Client: The target is the glucose-specific EIIA component of the PTS system, from Gammaproteobacteria, and the sequence may be one domain of it. The binder is a 67-residue minibinder.
Target sequence: MTMSDKPSSQLTKLDFVAPISGEALPLTEHYEPVISHGLQGQGIMLKPLGSRLVAPCDGVVTEVAATSHQIKLQASHGVIVELTCGSSAITTHGVGFTRKINLGQRVKQGDPLIELDLINIRKQLPHLDIALLISHGVLTTKPHYGSVRVAEETVLTGIIKQK
Starting binder sequence: SSLTVSEIREMIEELWERFEEFEERAQGSGEASEEEEEELEAELERFEKEFQELHKMLREELEKLLQ

Folding the sequences together gives this model.
């Protein structure tokens, strides 16, 4: 093997905490096939028991869907993080989703993003599975399953290449 | 001939285990010569390439399932 071209090849871990209290499960169990197959990013699924959806890491809000069911953050090192309830949540027209942030806002891990009215959402949707996805900037991820409390446990670890 | 999605996912999990073991060894050595640092960097680059290849293979197999 030839020597690397002298880049400082630096692999670093980035942790993402539980964005909501509930059950952290394999992404393959998400109801939406494009999400469950990982084609929108690597990650983990959460079945929520809590109503507060929070930032899983520090970052800047780069997208908020009109119905507030999906938010993207740019984290450190250009990592793009997505929190989504899946495309079927568009049919709620935002009813049950209360936005706590604005486009362009800087957030810290644990900062509130969306308040969910689980009772109202459940009347509208047969499934409320929340995906934490990394759509860009990671080499690979490792999920951590089980019962989790919002912002208290790491649910996903990514390996990133430092610049 | 070709690997299944399940087999590729298992290979990624095994690669994670190897990477974590490597990290523990590198962290526990404490002091490193210039040659040891170069070897650590080379090993990291090998991990990077292996993860990239496995995830490329995984994506290709998943796309076949969706058409």
């Amino acid at each position: 093997m030839t020597m690397s071209d002298k880049p400082s090849s630096q692999l670093t871990k980035l942790d993402f905490v539980a964005p909501i209290s509930g059950e952290a499960l394999p992404l393959t169990e998400h109801y939406e096939p494009v999400i469950s197959h990982g084609l929108q990013g690597q990650g983990i699924m959460l079945k929520p028991l809590g109503s507060r959806l929070v930032a899983p890491c520090d970052g800047v809000v780069t997208e908020v869907a009109a119905t507030s069911h999906q938010i993207k953050l740019q984290a450190s090192h250009g990592v793009i993080v997505e929190l989504t309830c899946g495309s079927s949540a568009i049919t709620t027209h935002g009813v049950g989703f209360t936005r706590k942030i604005n486009l362009g806002q800087r957030v810290k891990q644990g900062d509130p993003l969306i308040e969910l009215d689980l009772i109202n959402i459940r009347k509208q949707l047969p499934h409320l599975d929340i995906a934490l996805l990394i759509s860009h900037g990671v080499l690979t991820t490792k999920p951590h399953y089980g019962s989790v409390r919002v912002a208290e446990e790491t649910v996903l670890t990514g390996i990133i290449k430092q610049k | 001939s070709s690997l299944t999605v399940s087999e590729i996912r298992e290979m990624i999990e095994e690669l994670w285990e190897r990477f974590e073991e490597f990290e523990e060894r590198a962290q526990g050595s404490g002091e490193a010569s210039e040659e040891e640092e170069e070897e650590l960097e080379a090993e990291l680059e090998r991990f990077e390439k292996e993860f990239q290849e496995l995830h490329k293979m995984l994506r290709e197999e998943l796309e076949k399932l969706l058409q």
What does the binding site look like, and how does the starting design sit on it?

Consultant: The target passes phosphate along during bacterial glucose uptake. The site combines three surfaces. Its strands offer a greasy patch, L11, L139 and I159, edged by T140 and T141 and by three lysines, K13, K142 and K161. Loops add S8, S9, Q10, G38, L39 and Q42, and helices add T28, P33, V34 and H37.

The binder lays two helices across it. On helix 1, W16 and F19 sit on the strands while E20 and E23 face lysines. On helix 2, L44, E48, F51, Q52 and H55 cover the strands and nearby loop, and L62, L65 and L66 reach H37. All of these structures, and every outcome we discuss, are computed; nothing has been confirmed at the bench.

Client: The first trial pairs F51E with H55Y. In the starting design, the binder's F51 packs on the target's L139, T140 and I159, and H55 touches Q42 and hydrogen-bonds to T140. If we make both substitutions, do we lose predicted affinity?

Consultant: Yes, predicted affinity falls sharply, and the running best stays as it is. The model no longer settles on a reliable placement, so there are no new contacts to read. A likely factor is the charge that F51E puts against a greasy surface, though H55Y changes at the same time.

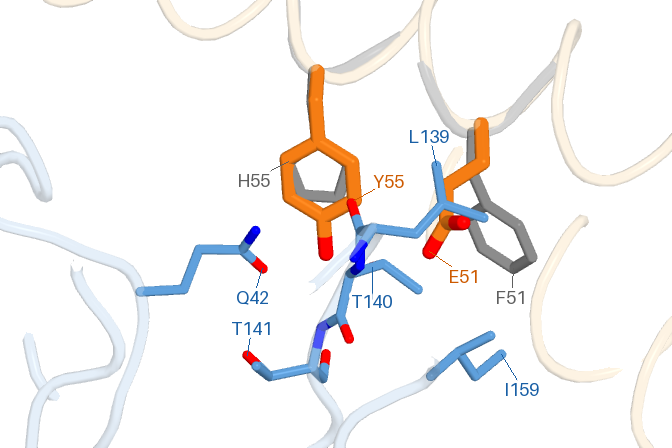
F51E and H55Y laid onto the earlier design's pose near the target's Q42, L139, T140, T141 and I159, with the old side chains gray, the new ones orange and the target's residues blue. Only one of the repeated predictions is pictured each time, with dashes for its possible hydrogen bonds; the text counts only contacts that most of the models share.

Client: The next trial is F19L with F51Q. The binder's F19 packs on L11 and I159, and F51 on L139, T140 and I159. I'd be much obliged if you could tell me whether this pair improves the predicted affinity for the target.

Consultant: No, predicted affinity drops by a large margin, and the running best is unchanged. Again the binder has no dependable position on the target. Both substitutions remove an aromatic ring from the greasy patch, which probably weakens the packing, but the trial can't divide the blame.

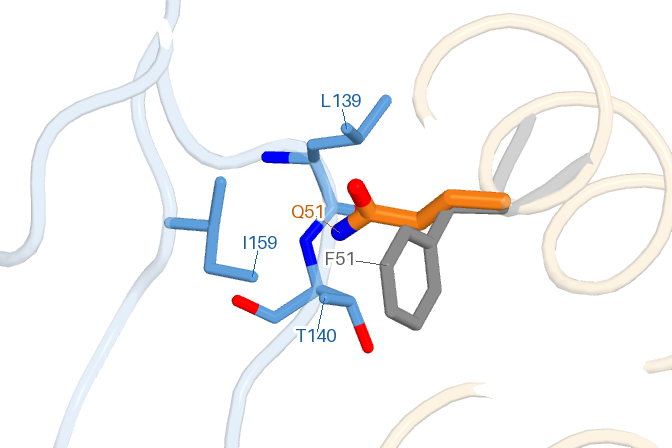
F51Q laid onto the earlier design's pose, beside the target's L139, T140 and I159.

Client: Now F19L with E45S. F19 has the same contacts as before, and E45, on helix 2, has no steady contact with the target. Is the variant worth synthesizing if my goal is tighter binding?

Consultant: No, it is predicted to bind worse, a plain loss rather than a large one. The running best stands. The pose is too uncertain to show what L19 or S45 touches. Leucine is smaller than phenylalanine and has no ring, so weaker packing on L11 and I159 is a fair guess.

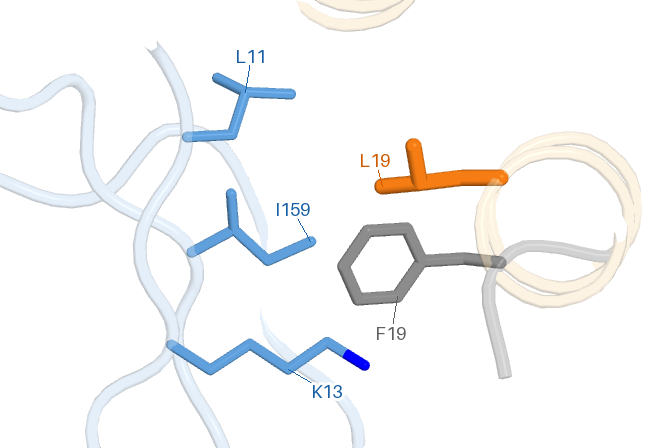
F19L beside the target's L11, K13 and I159.

Client: The next trial makes four substitutions: E20D, R46V, F51D and L66Y. E20 forms salt bridges with K13 and K142, R46 has no steady contact, F51 packs on L139, T140 and I159, and L66 packs on H37 and L39. Does this set reduce the binder's predicted affinity?

Consultant: Yes, it reduces it greatly in the model, and nothing is carried forward. No trustworthy pose emerges. F51D puts a charge where a greasy ring sat, which is a plausible cause, but with four changes at once none can be singled out.

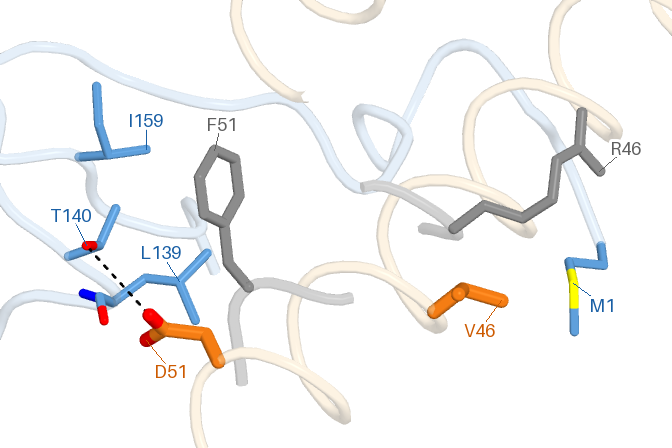
F51D and R46V, with the target's M1, L139, T140 and I159.

Client: F19L comes up again, this time with E45N. F19 packs on L11 and I159; E45 still has no steady contact. If we make this pair, do we lose predicted affinity?

Consultant: Yes, predicted affinity falls, and by a large amount, so the running best holds. The model can't place the binder with any certainty. The loss of the ring at 19 remains the likelier explanation. The contacts don't explain why this pair fares worse than F19L with E45S.

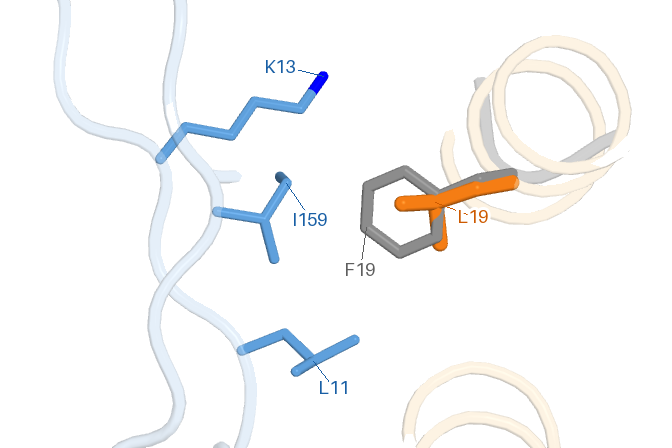
F19L beside the target's L11, K13 and I159, in the trial that pairs it with E45N.

Client: The next trial combines R9L, F19Q, E20R and R59N. R9 makes only slight contact with T28, S36 and H37, and R59 only slight contact with G38 and L39. F19 packs on L11 and I159, and E20 bridges K13 and K142. I'd be much obliged if you could tell me whether this set improves predicted affinity.

Consultant: No, predicted affinity drops steeply, and the running best remains. The docked position is lost. E20R turns a negative side chain facing two lysines into a positive one, so repulsion is a reasonable suspicion, but F19Q also takes a ring off the greasy patch.

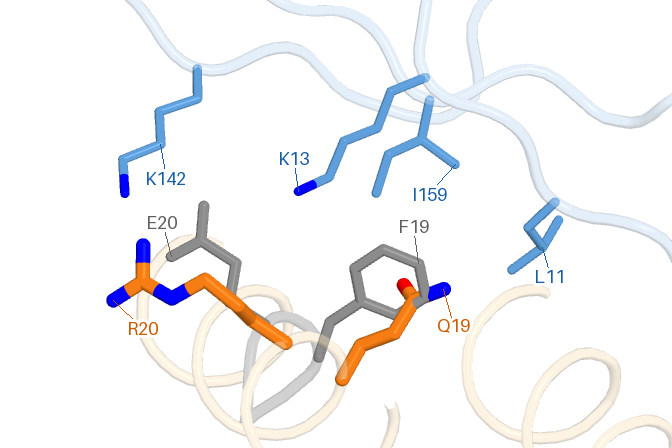
F19Q and E20R laid onto the earlier design's pose, near the target's L11, K13, K142 and I159.

Client: Next is F19L with E48R. F19 is as before. E48 packs on L11, L139 and K161 and forms a salt bridge with K161. Is this variant worth synthesizing if my goal is tighter binding?

Consultant: No, the model expects much weaker binding, and the running best stays. The predicted complex is too unsettled to yield contacts. The pair gives up both a ring and a negative charge opposite K161, and this trial can't say which matters more.

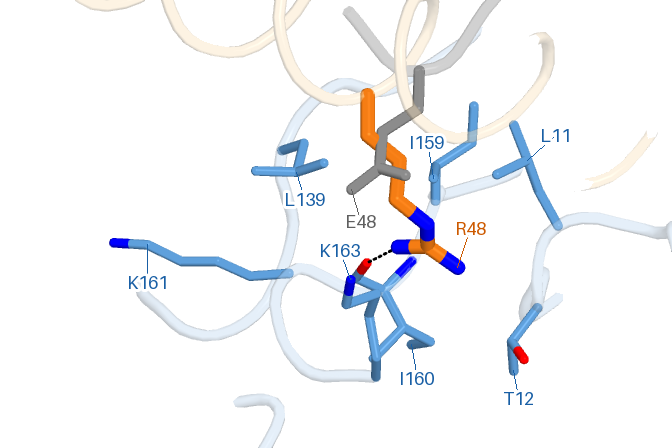
E48R among the target's L11, T12, L139, I159, I160, K161 and K163.

Client: Now E45I with E63K. E45 has no steady contact, and E63 only grazes L39. Does this pair reduce the predicted affinity?

Consultant: No, it leaves it about where it was in the model, and the running best is kept. I45 makes slight contact with S9, K63 touches nothing steadily, and the binder's R9 gains a side-chain hydrogen bond to the backbone of H37. Both positions lie at the edge of the interface, which probably explains the small effect.

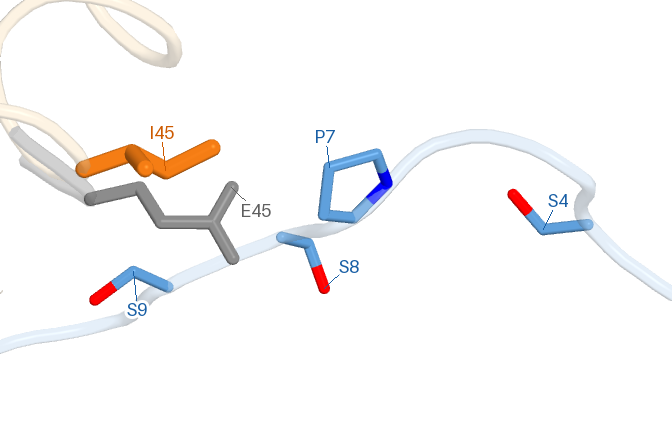
E45I near the target's S4, P7, S8 and S9.

Client: The next trial is E48R with R59K. E48 packs on L11, L139 and K161 and bridges K161, while R59 barely reaches G38 and L39. If we make both, do we lose predicted affinity?

Consultant: No, predicted affinity is about the same, so the running best stays put. R48 packs on L11 and Q162, without the bridge to K161, and K59 has no steady contact. E20 loses its bridge to K13 and F51 its packing on I159, but R9 gains a hydrogen bond to the backbone of H37 and H55 one to the backbone of L139. The gains may offset the losses. Since E48R is tolerated here, F19L looks the likelier fault in the previous E48R trial.

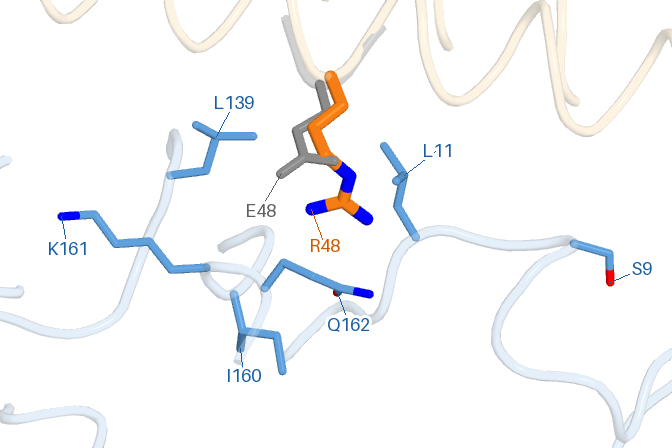
E48R near the target's S9, L11, L139, I160, K161 and Q162.

Client: Next, E45Q with E48N. E45 has no steady contact; E48 has the packing and salt bridge just described. I'd be much obliged if you could tell me whether this pair improves predicted affinity.

Consultant: No, predicted affinity drops heavily, and the running best is retained. No firm pose survives. Asparagine is shorter than glutamate and uncharged, so it can't keep the bridge to K161. That alone is a weak explanation, because E48R gives up the same bridge without a predicted loss.

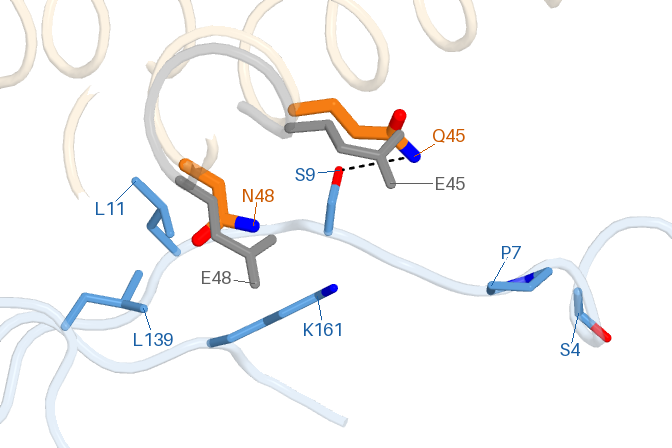
E48N and E45Q, with the target's S4, P7, S9, L11, L139 and K161.

Client: The next set is E38P, A42V, F51M and L66Q. E38 and A42 have no steady contact. F51 packs on L139, T140 and I159, and L66 on H37 and L39. Is this variant worth synthesizing if my goal is tighter binding?

Consultant: No, it is predicted to bind worse, and the running best holds. The binder shifts on the target. M51 keeps L139 and T140 but loses I159, and Q66 keeps only L39. F19 loses both its partners, and E20 its bridge to K13. R9 reaches the backbone of H37 and L62 packs on L39, apparently without making up the difference. Methionine lacks phenylalanine's ring, which may matter, but four changes share the result.

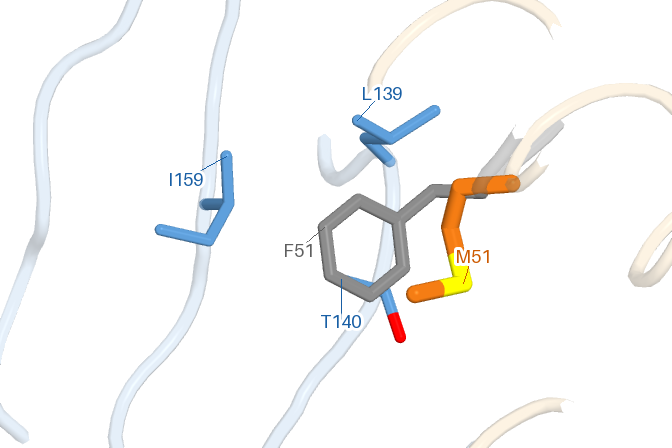
F51M near the target's L139, T140 and I159.

Client: Now H55S with L66I. H55 touches Q42 and T140, with a hydrogen bond to T140, and L66 packs on H37 and L39. Does this pair reduce predicted affinity?

Consultant: Yes, it reduces it in the model, and the running best is unchanged. S55 hydrogen-bonds to the backbone of L139 instead, and I66 keeps only L39. The pose moves: W16 loses its hydrogen bond to T140, E20 its bridge to K13 and E48 its packing on L139, while R9 gains the backbone of H37 and F51 gains L11. Serine is small, so it probably covers less surface than histidine, though L66I may contribute.

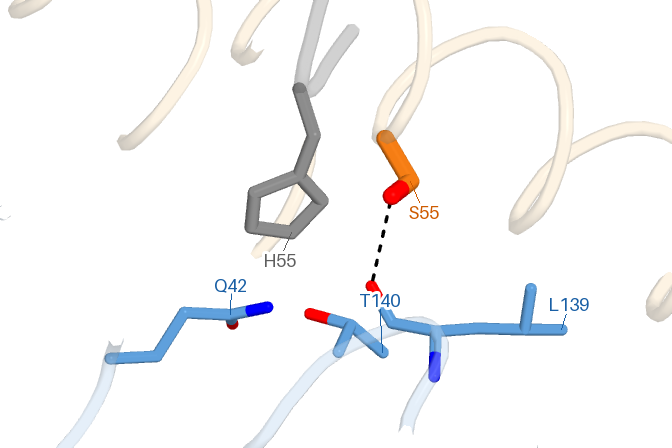
H55S near the target's Q42, L139 and T140.

Client: The next trial is F19Y with L44E. F19 packs on L11 and I159, and L44 packs on L11. If we make both, do we lose predicted affinity?

Consultant: No, we gain it in the prediction, and this variant becomes the running best. Y19 keeps L11 and I159. E44 still packs on L11, and also packs on S9 and hydrogen-bonds to S9 and to the backbone of Q10. R9 gains the backbone of H37, and E20 packs on K142 but gives up its bridge to K13. A polar side chain probably suits this loop better than leucine, though the pair is scored together.

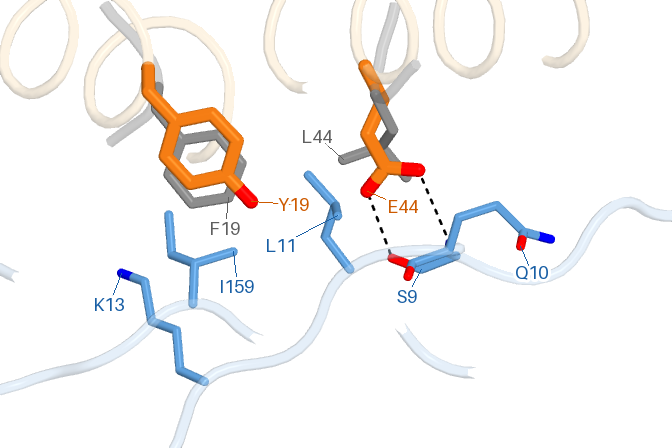
L44E and F19Y, with the target's S9, Q10, L11, K13 and I159.

Client: Working from that design, the next trial is E23K with L66I. E23 forms a salt bridge with K13, and L66 now packs on L39 alone. I'd be much obliged if you could tell me whether this improves predicted affinity.

Consultant: No, predicted affinity drops by a large margin, so the F19Y, L44E design remains the running best. K23 only brushes L11, and I66 still packs on L39. E20 trades its contacts with K142 for a bridge to K13, and W16 gains T157. Swapping a negative charge for a positive one beside K13 is the likely problem, with L66I a possible contributor.

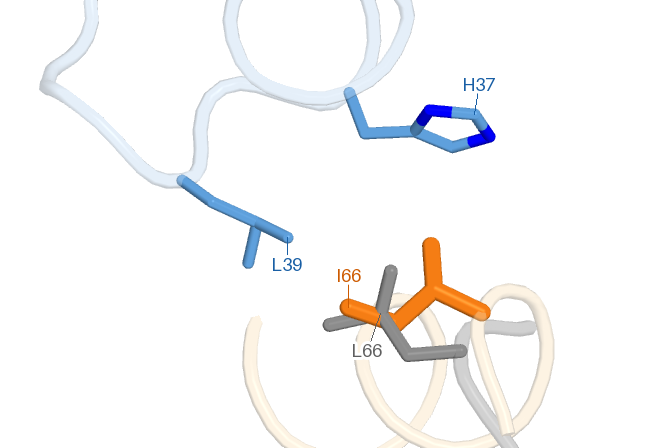
L66I near the target's H37 and L39, with the old binder laid onto the new pose.

Client: Next is E37Q with L62Q. E37 has no steady contact, and L62 packs on H37 and L39. Is this variant worth synthesizing if my goal is tighter binding?

Consultant: Yes, on the predictions it is likely worth it, and it becomes the running best. Q62 hydrogen-bonds to the backbone of H37 and packs on G38, while Q37 makes slight contact with S8. Glutamine can hydrogen-bond where leucine's side chain cannot, so L62Q is the likelier source of the gain, though no trial separates the two.

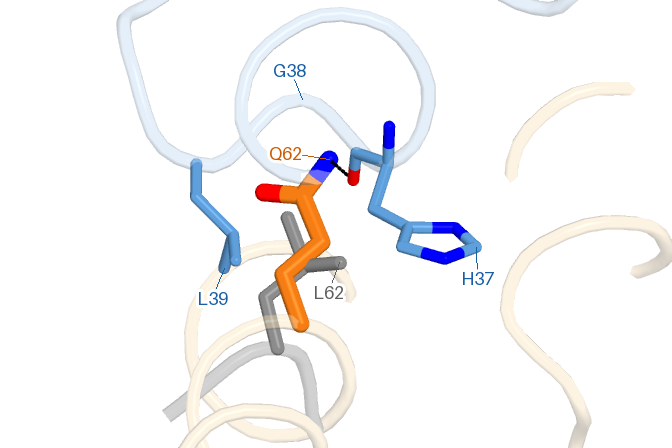
L62Q near the target's H37, G38 and L39.

Client: On that new design, the next trial makes R9E, Y19N, E31V and E41M. R9 hydrogen-bonds to the backbone of H37, Y19 packs on L11 and I159, E31 has no steady contact, and E41 packs on S8. Does this set reduce predicted affinity?

Consultant: Yes, it reduces it severely in the model, and the running best stays. The binder loses any well-defined seat. Asparagine is small, polar and ringless, a poor match for L11 and I159, but the other three changes can't be cleared.

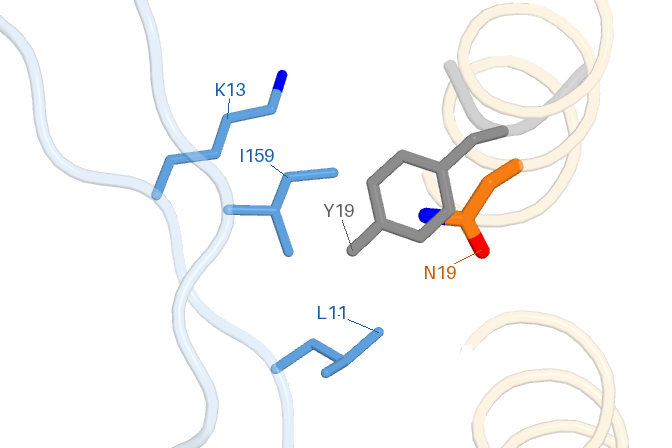
Y19N laid onto the earlier design's pose, beside the target's L11, K13 and I159.

Client: Now Y19F with H55E. Y19 packs on L11 and I159, and H55 packs on T140 and hydrogen-bonds to it. If we make both, do we lose predicted affinity?

Consultant: No, predicted affinity is kept at about the same level, and the running best isn't replaced. F19 packs on the same two residues, and E55 holds T140 while adding a hydrogen bond to Q42. Either aromatic ring seems to serve at 19, and a polar side chain of useful length seems to serve at 55.

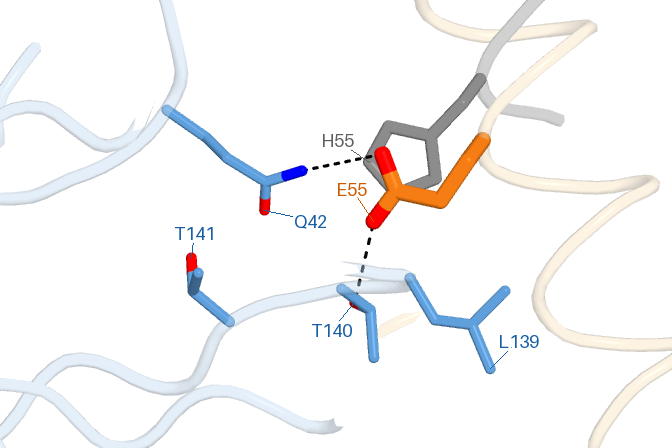
H55E near the target's Q42, L139, T140 and T141.

Client: The next set is W16Q, E48Q, Q62H and L66R. W16 packs on T140, T141, K142 and I159 and hydrogen-bonds to T140 and the backbone of T141. E48 packs on L11, L139 and K161 and bridges K161. Q62 holds the backbone of H37 and packs on G38, and L66 packs on L39. I'd be much obliged if you could tell me whether this improves predicted affinity.

Consultant: No, predicted affinity drops drastically, and the running best is kept. There is no credible pose to interpret. Glutamine is much smaller than tryptophan and has no ring, so losing W16's broad packing is a natural suspect, but all four positions touch the target.

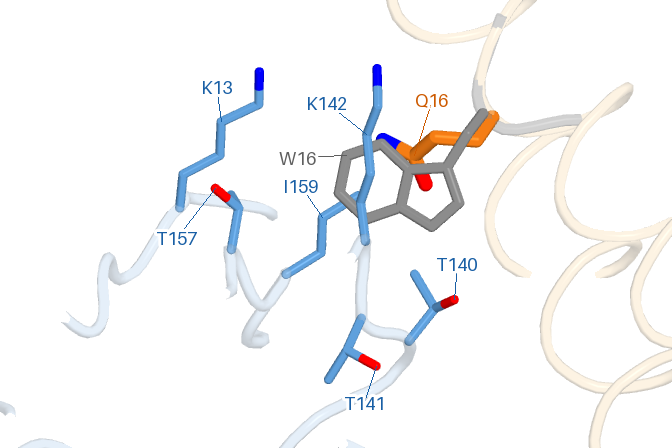
W16Q laid onto the earlier design's pose, near the target's K13, T140, T141, K142, T157 and I159.

Client: The next trial is Y19F, H55E, L65T and L66Y. Y19 packs on L11 and I159, H55 contacts T140, L65 packs on H37 and L66 packs on L39. Is this variant worth synthesizing if my goal is tighter binding?

Consultant: Yes, likely worth it on the predictions, and it replaces the running best. F19 keeps its partners, and E55 hydrogen-bonds to Q42 and T140. T65 has only slight contact with H37, but Y66 packs on P33, V34, H37 and L39. W16 gains T157, and E20 stops packing on K142. Y19F with H55E makes little predicted difference without the other two, so the gain appears to come with L65T and L66Y. The larger, aromatic Y66 is the likelier contributor.

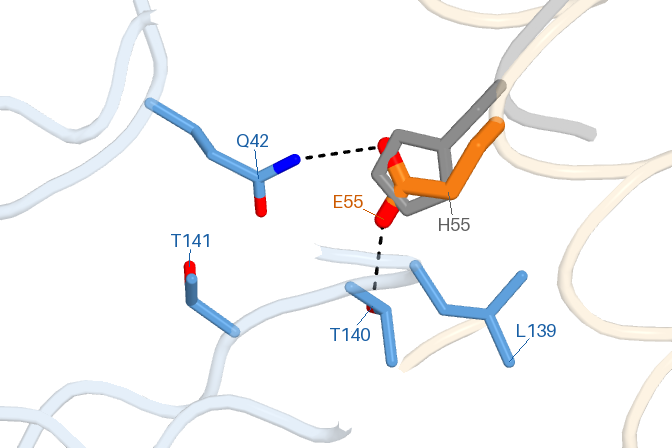
H55E near the target's Q42, L139, T140 and T141, in the trial that also carries Y19F, L65T and L66Y.

Client: Which design is the best overall, and how does it compare with the start?

Consultant: The last one. It is predicted to be far better than the start, with a confident modelled interface. It differs by E37Q, L44E, H55E, L62Q, L65T and L66Y; position 19 is back to phenylalanine.
Final binder sequence: SSLTVSEIREMIEELWERFEEFEERAQGSGEASEEEQEELEAEEERFEKEFQELEKMLREEQEKTYQ

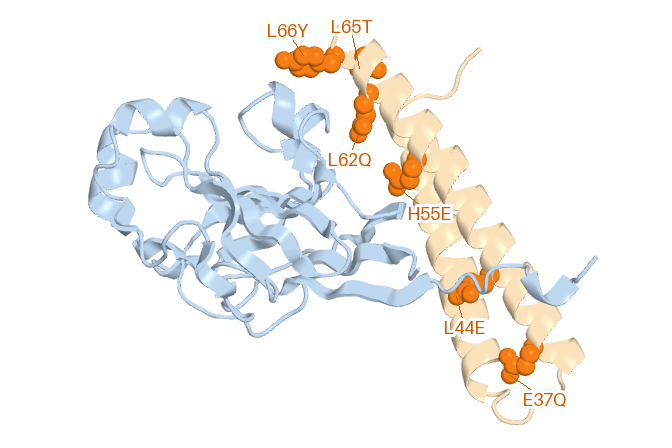
The whole final complex, with the target pale blue, the binder pale orange and the side chains that differ from the start shown as orange spheres.

Client: What does this target want from a binder?

Consultant: The predictions favor large aromatic side chains over the greasy strands. At 19, F and Y both work against L11 and I159, while every set containing L, Q or N there loses. At 51, F covers L139, T140 and I159, and every set with E, Q, D or M loses. W16 spans T140 to I159; its one replacement fails, but in a set of four.

Near the lysines, they favor negative charge: E20 toward K142 and E23 toward K13. Sets that place a positive residue at either position fare much worse. E48 bridges K161 but is less strict, since R is tolerated in one pair.

Around the loops, they favor polar side chains that keep some packing: E44 by S9, Q10 and L11, E55 at Q42 and T140, and Q62 at the backbone of H37. H also serves at 55, while S appears too small.

At 66, Y reaches P33, V34, H37 and L39, but it fails in a set that includes F51D, so it probably can't rescue a damaged center. What to avoid is polar or charged residues at 19 and 51, and positive charge at 20 and 23. Most of these substitutions were tried in combination, so each lesson is a lead to test singly.